The target is a rhodanese-related sulfurtransferase from Sphingomonadaceae. Its site is a largely helical surface, where aromatic and aliphatic side chains lie beside acidic loops.

Target sequence: MTSNLEWLQNFYLFLCDGEWEHGYGFAIDNCDNPGWLFKFELTDTVYAQFAGPEISLGEHQLEEGHDWLVLKREGTSIKGACGPLKLDALLGEFRGWIGNVDAALESERSLSAQN

Starting minibinder, 94 residues: NSQSDFDDSRSSSNASRRAREKEFLKLLLEAIESGELTSERERELFLEAWARILKERRRGGSARSSASVAYRRLLMRALRALLKAIARRREREQ

The two are predicted to dock like this:
């Protein structure tokens, strides 16, 4: 059982091939909302073929703004933002989307093998 | 000494697996170099290469064997070369 942060580190390393990581990777930053920003570059990965997630949780949270997260594709990157205690949940949503793409590609391969 | 599970029966099985791995990588690289693939064949090779990369990822969890890591990285580079070749061809064909 791996934490979402440990998973993210291993996923990044998995994408590294000696060249890709010199131009691409991910970042986690604070924002002054308060909260966190997340960006993961998809360029030259298989995941670039997909429209990306459209996830918004805590949708009606407008007051203090602590219980929310969003995750979407913007250009060539997956970008996320969340309240100050939601970073692990945000990484979990990213992890889930990567898993969905992997499943979709495996399903396509299985159907092609039938034909 | 580079692997904790080395023995004679395991070595023979590993040598056979490494031979098949090298053969696929060679096939993939030759196909990319040829420039003569149909769109359907390109997709088939992409999907097969990706499946093999994922299989290598799952074997080690964190990819402990140096030979396994090297193969997966070479396969990833080849996969990326294939994706770039497809993109360049599509740009010329518009």
């Amino acid at each position: 059982m791996t934490s979402n942060l440990e998973w993210l580190q291993n996923f990044y390393l998995f994408l590294c091939d000696g060249e890709w990581e010199h131009g691409y990777g991910f970042a986690i930053d604070n924002c002054d909302n308060p909260g966190w920003l997340f960006k993961f570059e998809l360029t030259d990965t298989v995941y670039a073929q997909f429209a990306g997630p459209e996830i918004s949780l805590g949708e009606h949270q407008l007051e203090e703004g602590h219980d929310w997260l969003v995750l979407k594709r913007e250009g060539t990157s997956i970008k996320g933002a969340c309240g100050p205690l939601k970073l692990d949940a945000l990484l979990g949503e990213f992890r889930g989307w990567i898993g969905n793409v992997d499943a979709a590609l495996e399903s396509e391969r299985s159907l092609s093998a039938q034909n | 000494n580079s692997q904790s599970d080395f023995d004679d029966s395991r070595s023979s099985s590993n040598a056979s697996r490494r031979a098949r791995e090298k053969e696929f990588l060679k096939l993939l690289l030759e196909a990319i170099e040829s420039g003569e693939l149909t769109s359907e064949r390109e997709r088939e090779l992409f999907l097969e290469a990706w499946a093999r990369i994922l299989k290598e990822r799952r074997r080690g969890g964190s990819a402990r064997s140096s030979a396994s890591v090297a193969y997966r990285r070479l396969l990833m580079r080849a996969l990326r070369a294939l994706l770039k070749a497809i993109a360049r061809r599509r740009e010329r064909e518009q």

Binder helix 3 lies across target Phe14, Val46, Leu105 and Arg109, while helix 4 reaches the loops bearing target Asp17 and Asp44. All structures and outcomes here are computed, and no binding has been measured. Each variant mutates the best binder so far, called the incumbent, and is compared with it.

The first variant, E48D with M76Q, is predicted to impair binding. Binder Asp48 keeps the salt bridge to target Arg109. Binder Met76 rests against target Phe14, Leu15 and Asp17, whereas glutamine offers only a hydrogen bond to the Phe14 backbone. The lost packing may matter, but neither mutation is tested alone.

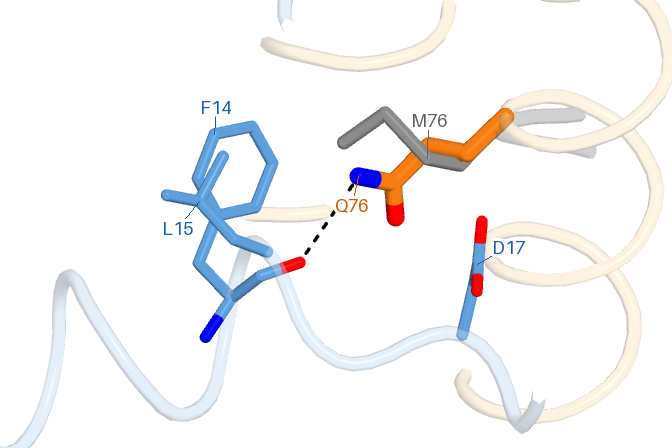
M76Q beside target Phe14, Leu15 and Asp17, with the old side chain gray, the new one orange and target residues blue. Here and below, any dashes link polar atoms that lie close in one sampled model; the description keeps to bonds found in a majority of the models.

With E21D and R57L, predicted binding is reduced. Binder position 21, in helix 2, has no lasting contact with the target, and leucine at position 57 lies against target Phe14 as arginine does. The contacts do not explain the decline.

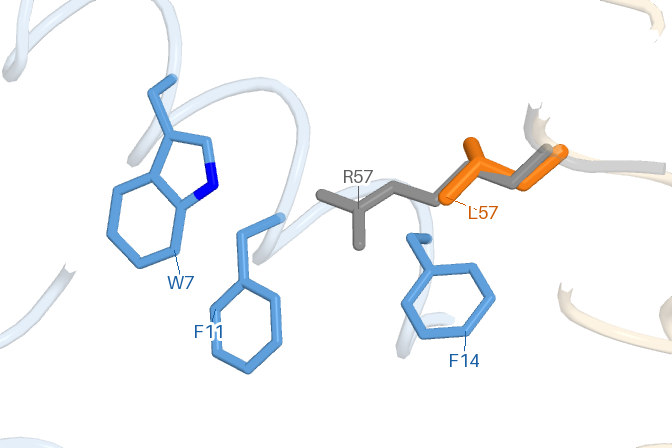
R57L near target Trp7, Phe11 and Phe14.

Pairing E48D with R77A is computed to be strongly unfavorable. Binder Arg77 hydrogen-bonds to the backbone of target Asp17 and lies along Asp17 and Glu19, while alanine only grazes Asp17. The salt bridge from binder position 48 persists, and binder Leu54 gains contact with target Asp102. Removing a long, positive side chain from an acidic loop is a plausible cost.

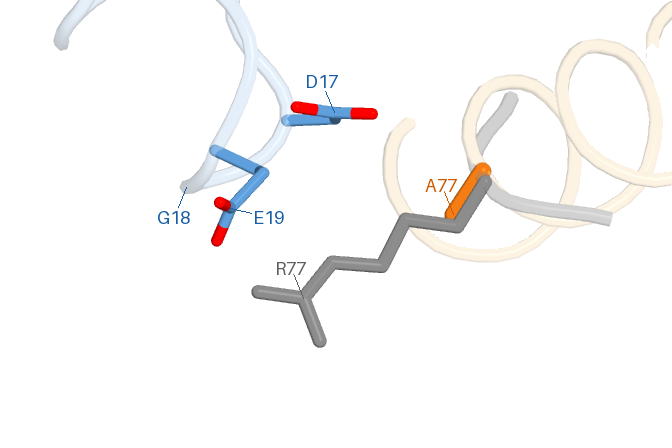
R77A beside target Asp17, Gly18 and Glu19.

L47N and R57V leave predicted binding essentially unchanged. Binder Asn47 keeps leucine's contact with target Arg109 but not Glu108, and binder Val57 still meets target Phe14. Binder Arg43 loses its links to target Gln49 and Glu108, and binder Glu48 its salt bridge, suggesting that these polar contacts are dispensable here. The starting design remains the incumbent.

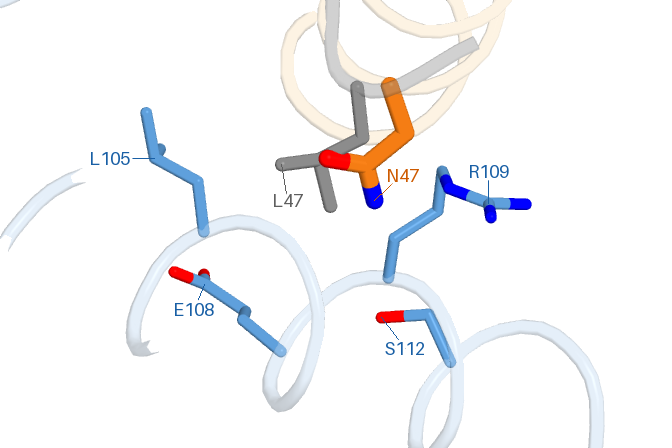
L47N among target Leu105, Glu108 and Arg109.

R43P with R73H is predicted to destabilize the complex greatly. In the incumbent, binder Arg43 engages target Gln49 and Glu108, and binder Arg73 touches target Asp17. The variant cannot be placed reliably, so its contacts are unknown. Proline, which lacks a backbone amide hydrogen, may disturb helix 3.

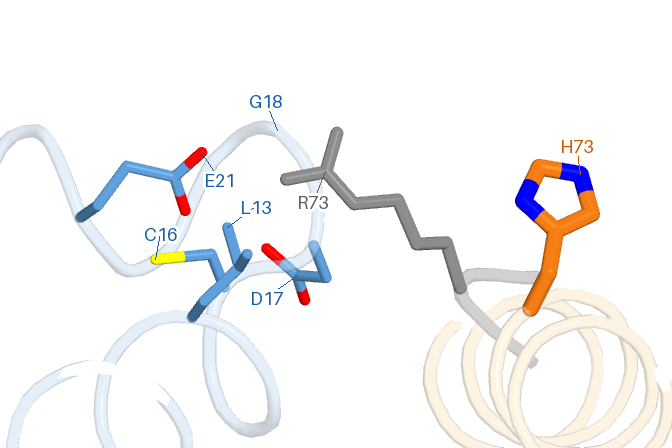
R73H superimposed on the earlier design's pose, near target Cys16, Asp17 and Gly18.

W50H with R73M is predicted to improve binding, and this variant becomes the incumbent. Binder Trp50 sits among target Phe14, Val46, Tyr47 and Leu105. The smaller histidine keeps the Val46 and Leu105 contacts and adds a hydrogen bond to target Asp102, while binder Met73 preserves the contact with target Asp17.

Nearby, binder Leu47 now reaches target Leu105, and binder Leu54 meets target Asp102 and Glu106. Binder Arg43 and Arg72 lose hydrogen bonds, and binder Ile53 loosens from target Phe14. A compact polar ring may suit this boundary between hydrophobic and acidic surface, although the gain belongs to both mutations jointly.

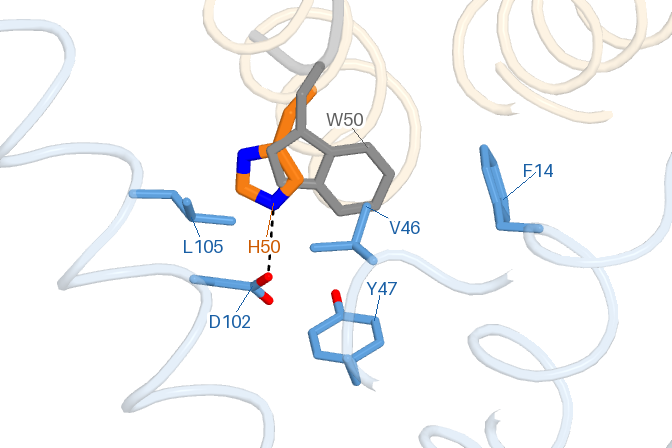
W50H among target Phe14, Val46, Tyr47, Asp102 and Leu105.

Predicted binding is sharply reduced by H50F and L83Y. No dependable arrangement of the complex emerges. Phenylalanine cannot reproduce the hydrogen bond from binder His50 to target Asp102, and tyrosine adds bulk where binder Leu83 meets target Thr45. Either could be responsible.

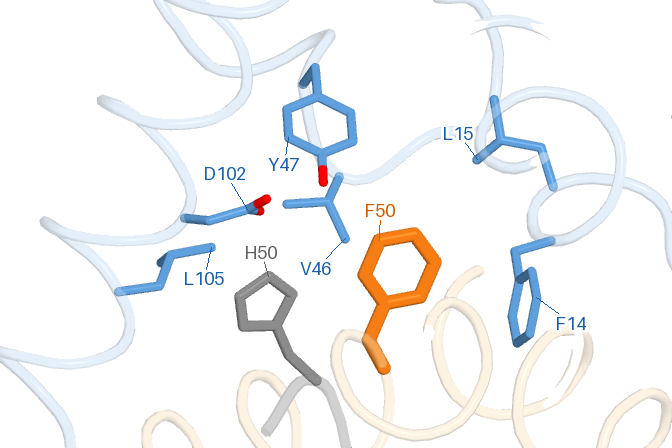
H50F overlaid on the earlier design's pose, with target Val46, Tyr47, Asp102 and Leu105.

The combination of R57D and R80L is computed to be highly unfavorable. In the incumbent, binder Arg57 lies against target Phe11 and Phe14, hydrogen-bonds to Tyr47 and forms a salt bridge with Asp102. Binder Arg80 pairs with target Asp17, touches Trp20 and hydrogen-bonds to the Leu15 and Asp44 backbones. The variant's placement is uncertain, but losing both positive charges probably suits this acidic site poorly.

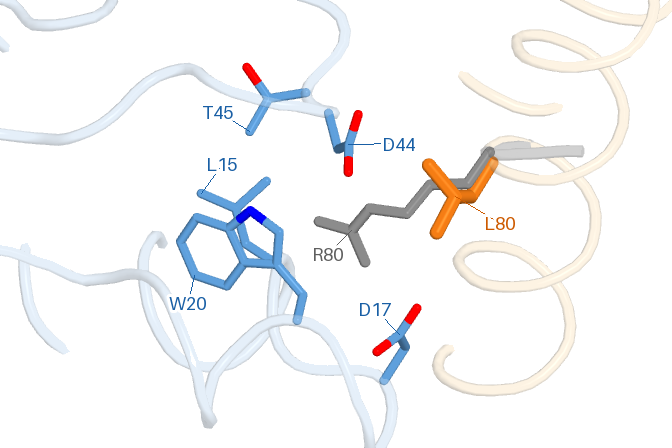
R80L superimposed on the earlier design's pose, near target Leu15, Asp17, Trp20 and Asp44.

L47H together with R57I is predicted to impair binding. Binder His47 retains contact with target Glu108 and Arg109 and hydrogen-bonds to the Leu105 backbone. Binder Ile57 keeps only target Phe14, giving up Phe11, Tyr47 and Asp102, which may outweigh the new bond. Binder Arg43 also loses its salt bridge, and binder His50 its contact with target Val46.

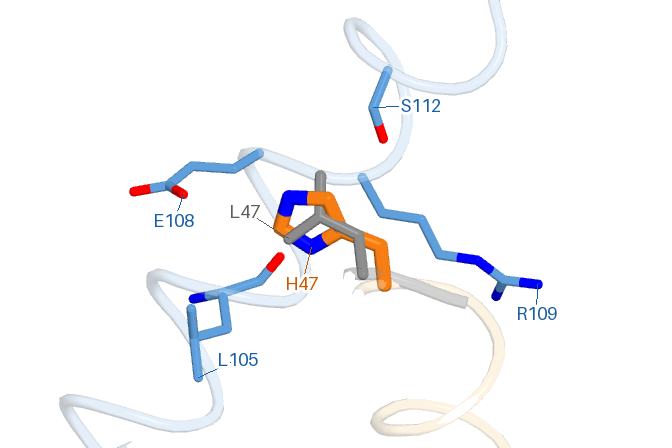
L47H beside target Leu105, Glu108 and Arg109.

For I53A with R57W, predicted binding is reduced. Binder Ala53 settles against target Phe14, which isoleucine only brushes, and binder Trp57 meets target Asn10 and Phe14 without arginine's bonds to Tyr47 and Asp102. Neighboring contacts shift, and binder Arg72 gains hydrogen bonds to the target backbone. These gains apparently cannot replace the polar links at binder position 57.

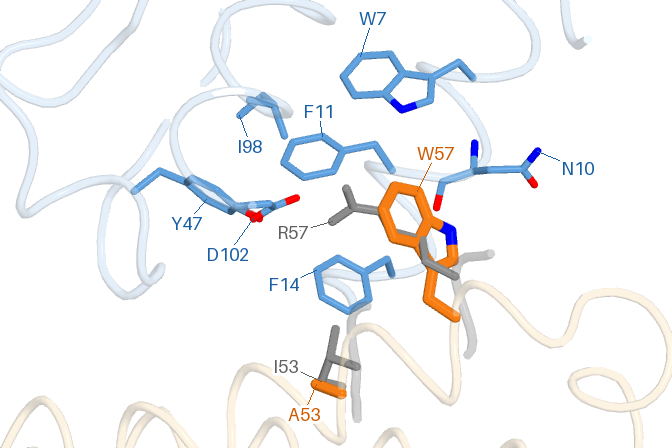
R57W and I53A near target Asn10, Phe11, Phe14, Tyr47 and Asp102.

The variant carrying R80Q and L83F is predicted to destabilize the complex severely. Binder Gln80 merely touches target Thr45, without arginine's salt bridge to Asp17, backbone hydrogen bonds or Trp20 contact. Binder residue 83 moves from target Thr45 to Val46 and Gln49, and binder Lys84 gains a salt bridge to target Asp44. Loss of the arginine network is a likely cause, though the larger ring may contribute.

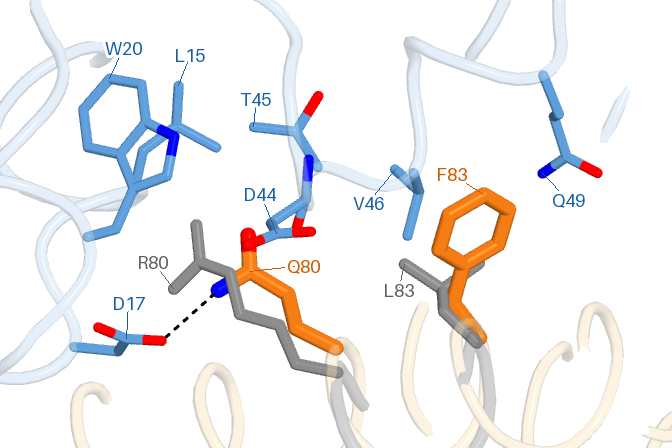
R80Q and L83F with target Asp17, Trp20, Asp44, Thr45, Val46 and Gln49.

Introducing R72V and M76F is computed to be very unfavorable. Binder Val72 maintains contact with target Phe14, while binder Phe76 keeps target Leu15 and exchanges Asp17 for Phe14. Binder Arg80 loses its backbone hydrogen bonds and gains a salt bridge to target Glu19. The rigid ring may fit less well than methionine and displace this neighbor, one helical turn away.

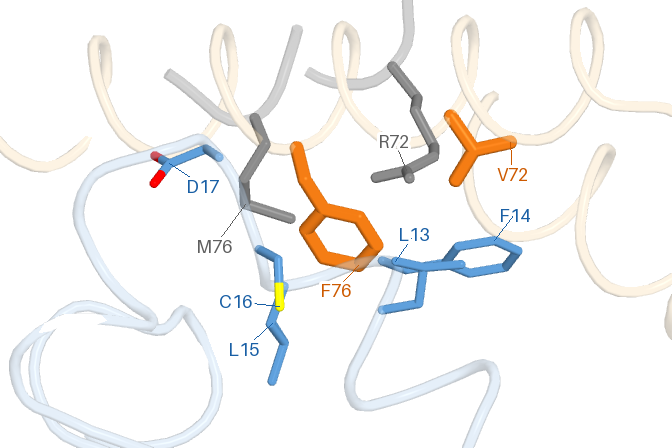
M76F and R72V beside target Leu13, Phe14, Leu15 and Asp17.

The variant carrying F46M and L79I is predicted to stabilize the complex, and both mutations are carried forward. Binder Phe46 touches target Val46 and Leu105, whereas methionine touches only Val46. Binder Ile79 has less contact with target Val46 than leucine does. Binder Arg43 regains its hydrogen bond to target Gln49, and binder His50 packs less against target Asp102 while staying hydrogen-bonded to it. These contacts offer no clear reason for the gain.

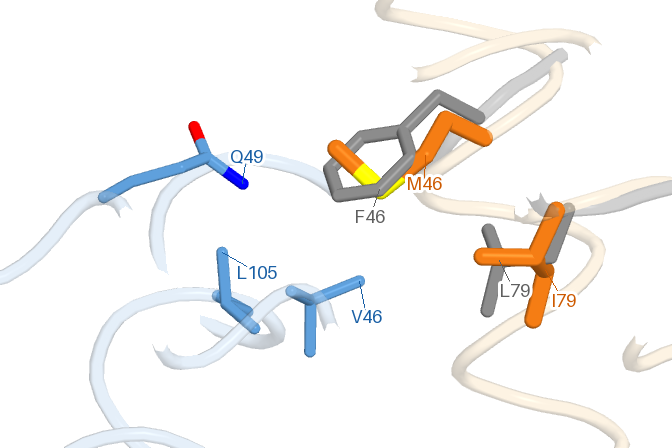
F46M and L79I near target Val46, Gln49 and Leu105.

With Q3D and S66P, predicted binding is about the same, and the incumbent stands. Binder positions 3, in helix 1, and 66, in helix 4, make no persistent target contact before or after mutation, consistent with the neutral result.

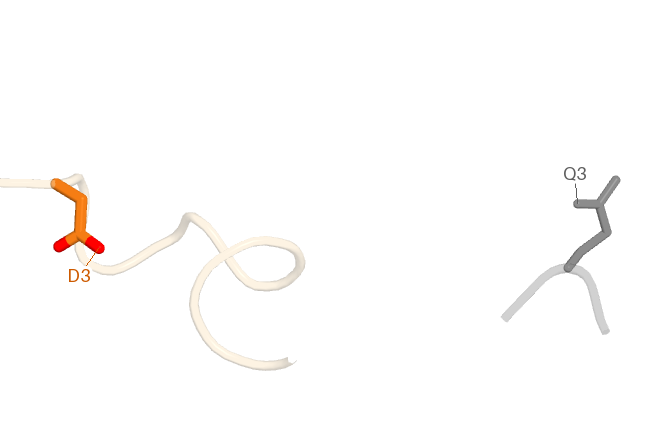
Q3D with the old binder overlaid on the new pose and no target residue close enough to draw.

Q3D combined with M76Q leaves predicted binding effectively unchanged and is not adopted. Binder Asp3 stays off the interface, and binder Gln76 preserves methionine's contacts with target Leu15 and Asp17, unlike in the first variant. Binder Arg80 loses its backbone hydrogen bonds here too, so their loss alone is unlikely to explain the result for R72V with M76F.

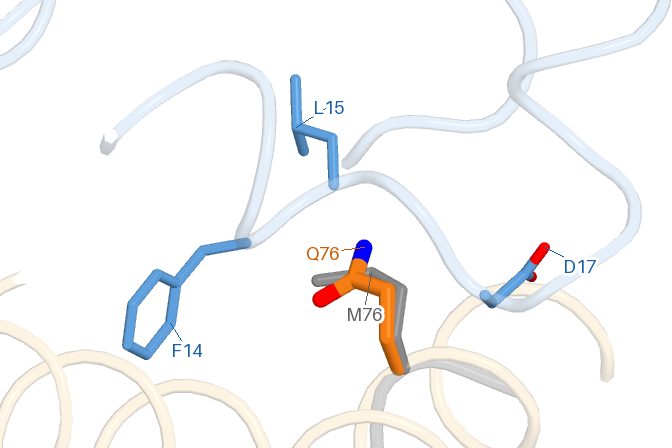
M76Q beside target Phe14, Leu15 and Asp17.

E40P with K84R is predicted to impair binding greatly. Neither binder Glu40 nor Lys84 holds a steady target contact in the incumbent, and the variant yields no trustworthy placement, so contacts cannot account for the effect. Proline may again perturb helix 3.

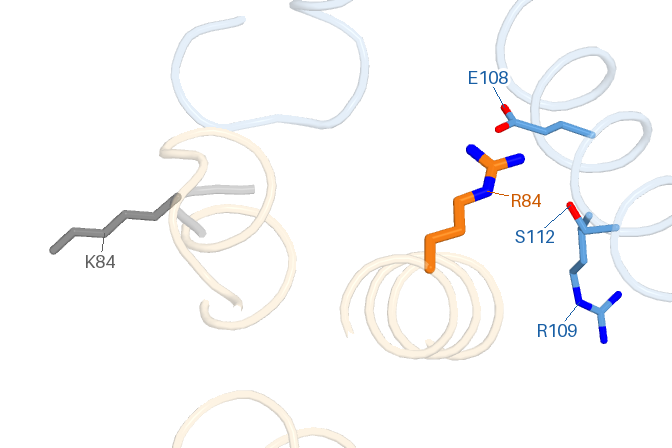
K84R superimposed on the earlier design's pose, with target Glu108, Arg109 and Ser112.

A15Q and I53A are together computed to be unfavorable. Binder position 15, in helix 2, stays clear of the target. Binder Ala53, His50, Arg72 and Met76 all gain interactions with target Phe14, while binder Glu56 leaves it. Binder Arg57 loses its hydrogen bond to target Tyr47, and binder Arg72 its packing against target Leu13. As in the other I53A variant, closing around target Phe14 may cost more useful contacts.

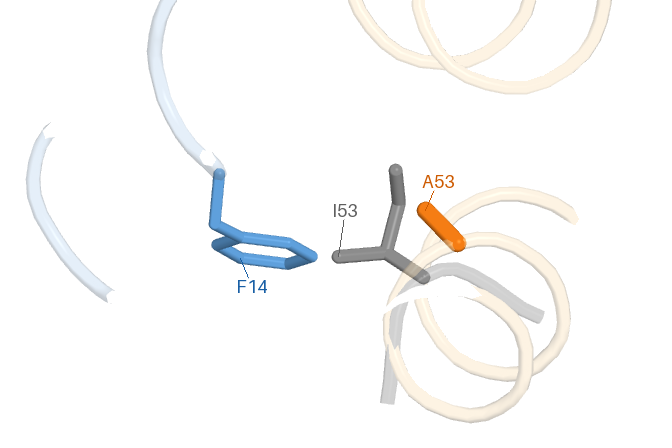
I53A next to target Phe14.

When R72D accompanies L83F, predicted binding is reduced. Binder Arg72 contacts target Leu13 and Phe14 and hydrogen-bonds to the Leu13 backbone, whereas aspartate keeps only Phe14. Binder Leu83 sits on target Thr45 and Val46, while phenylalanine spreads over Asp44, Val46, Ala48 and Gln49. Binder His50, Ile53 and Arg64 also gain packing, which may fail to offset a charge reversal near the acidic loop.

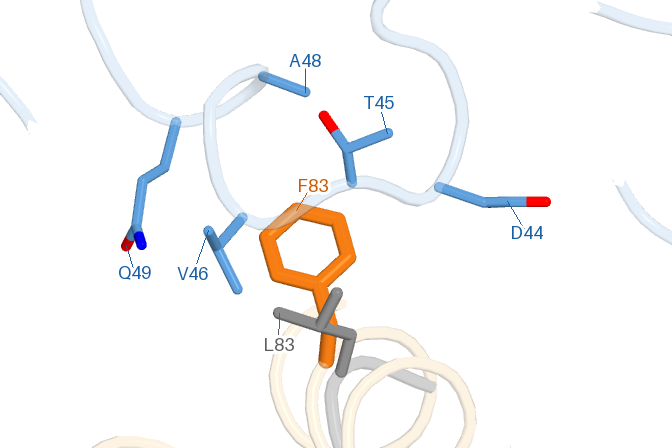
L83F among target Asp44, Thr45, Val46, Ala48 and Gln49.

The best design overall carries F46M, W50H, R73M and L79I. Its predicted binding is improved over the start, and its interface is modelled with confidence.

Final sequence: NSQSDFDDSRSSSNASRRAREKEFLKLLLEAIESGELTSERERELMLEAHARILKERRRGGSARSSASVAYRMLLMRAIRALLKAIARRREREQ

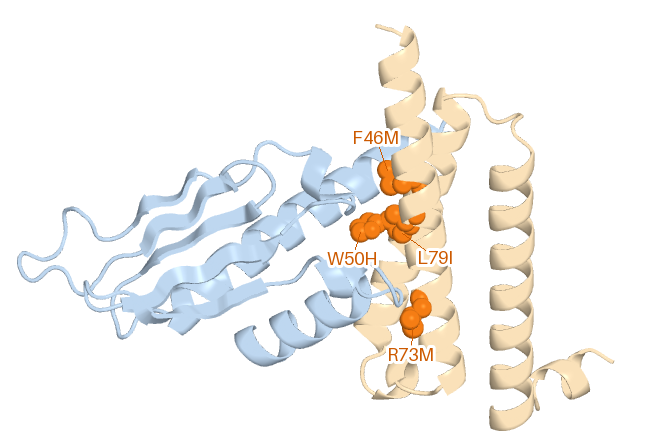
The whole final complex, with the target pale blue, the binder pale orange and side chains that differ from the start as orange spheres.

The predictions favor a binder that combines moderately sized hydrophobic side chains with polar groups directed at the target's acids. On binder helix 3, this means histidine at 50 for target Val46, Leu105 and Asp102, and arginine at 57 to span target Phe11, Phe14, Tyr47 and Asp102. Binder Met46, Leu47, Ala51 and Leu54 supply the surrounding packing, while the salt bridges of binder Arg43 and Glu48 appear less critical. On binder helix 4, the predictions favor arginines at 77 and 80 around target Asp17, arginine at 72 beside target Leu13, flexible side chains such as methionine at 73 and 76, and leucine at 83.

They disfavor prolines at binder positions 40 and 43, aromatic rings at 76 and 83, phenylalanine at 50, shortening Glu48 or Ile53, and trading a well-connected arginine for extra packing. Because every variant carries two mutations, these preferences for individual positions remain inferences.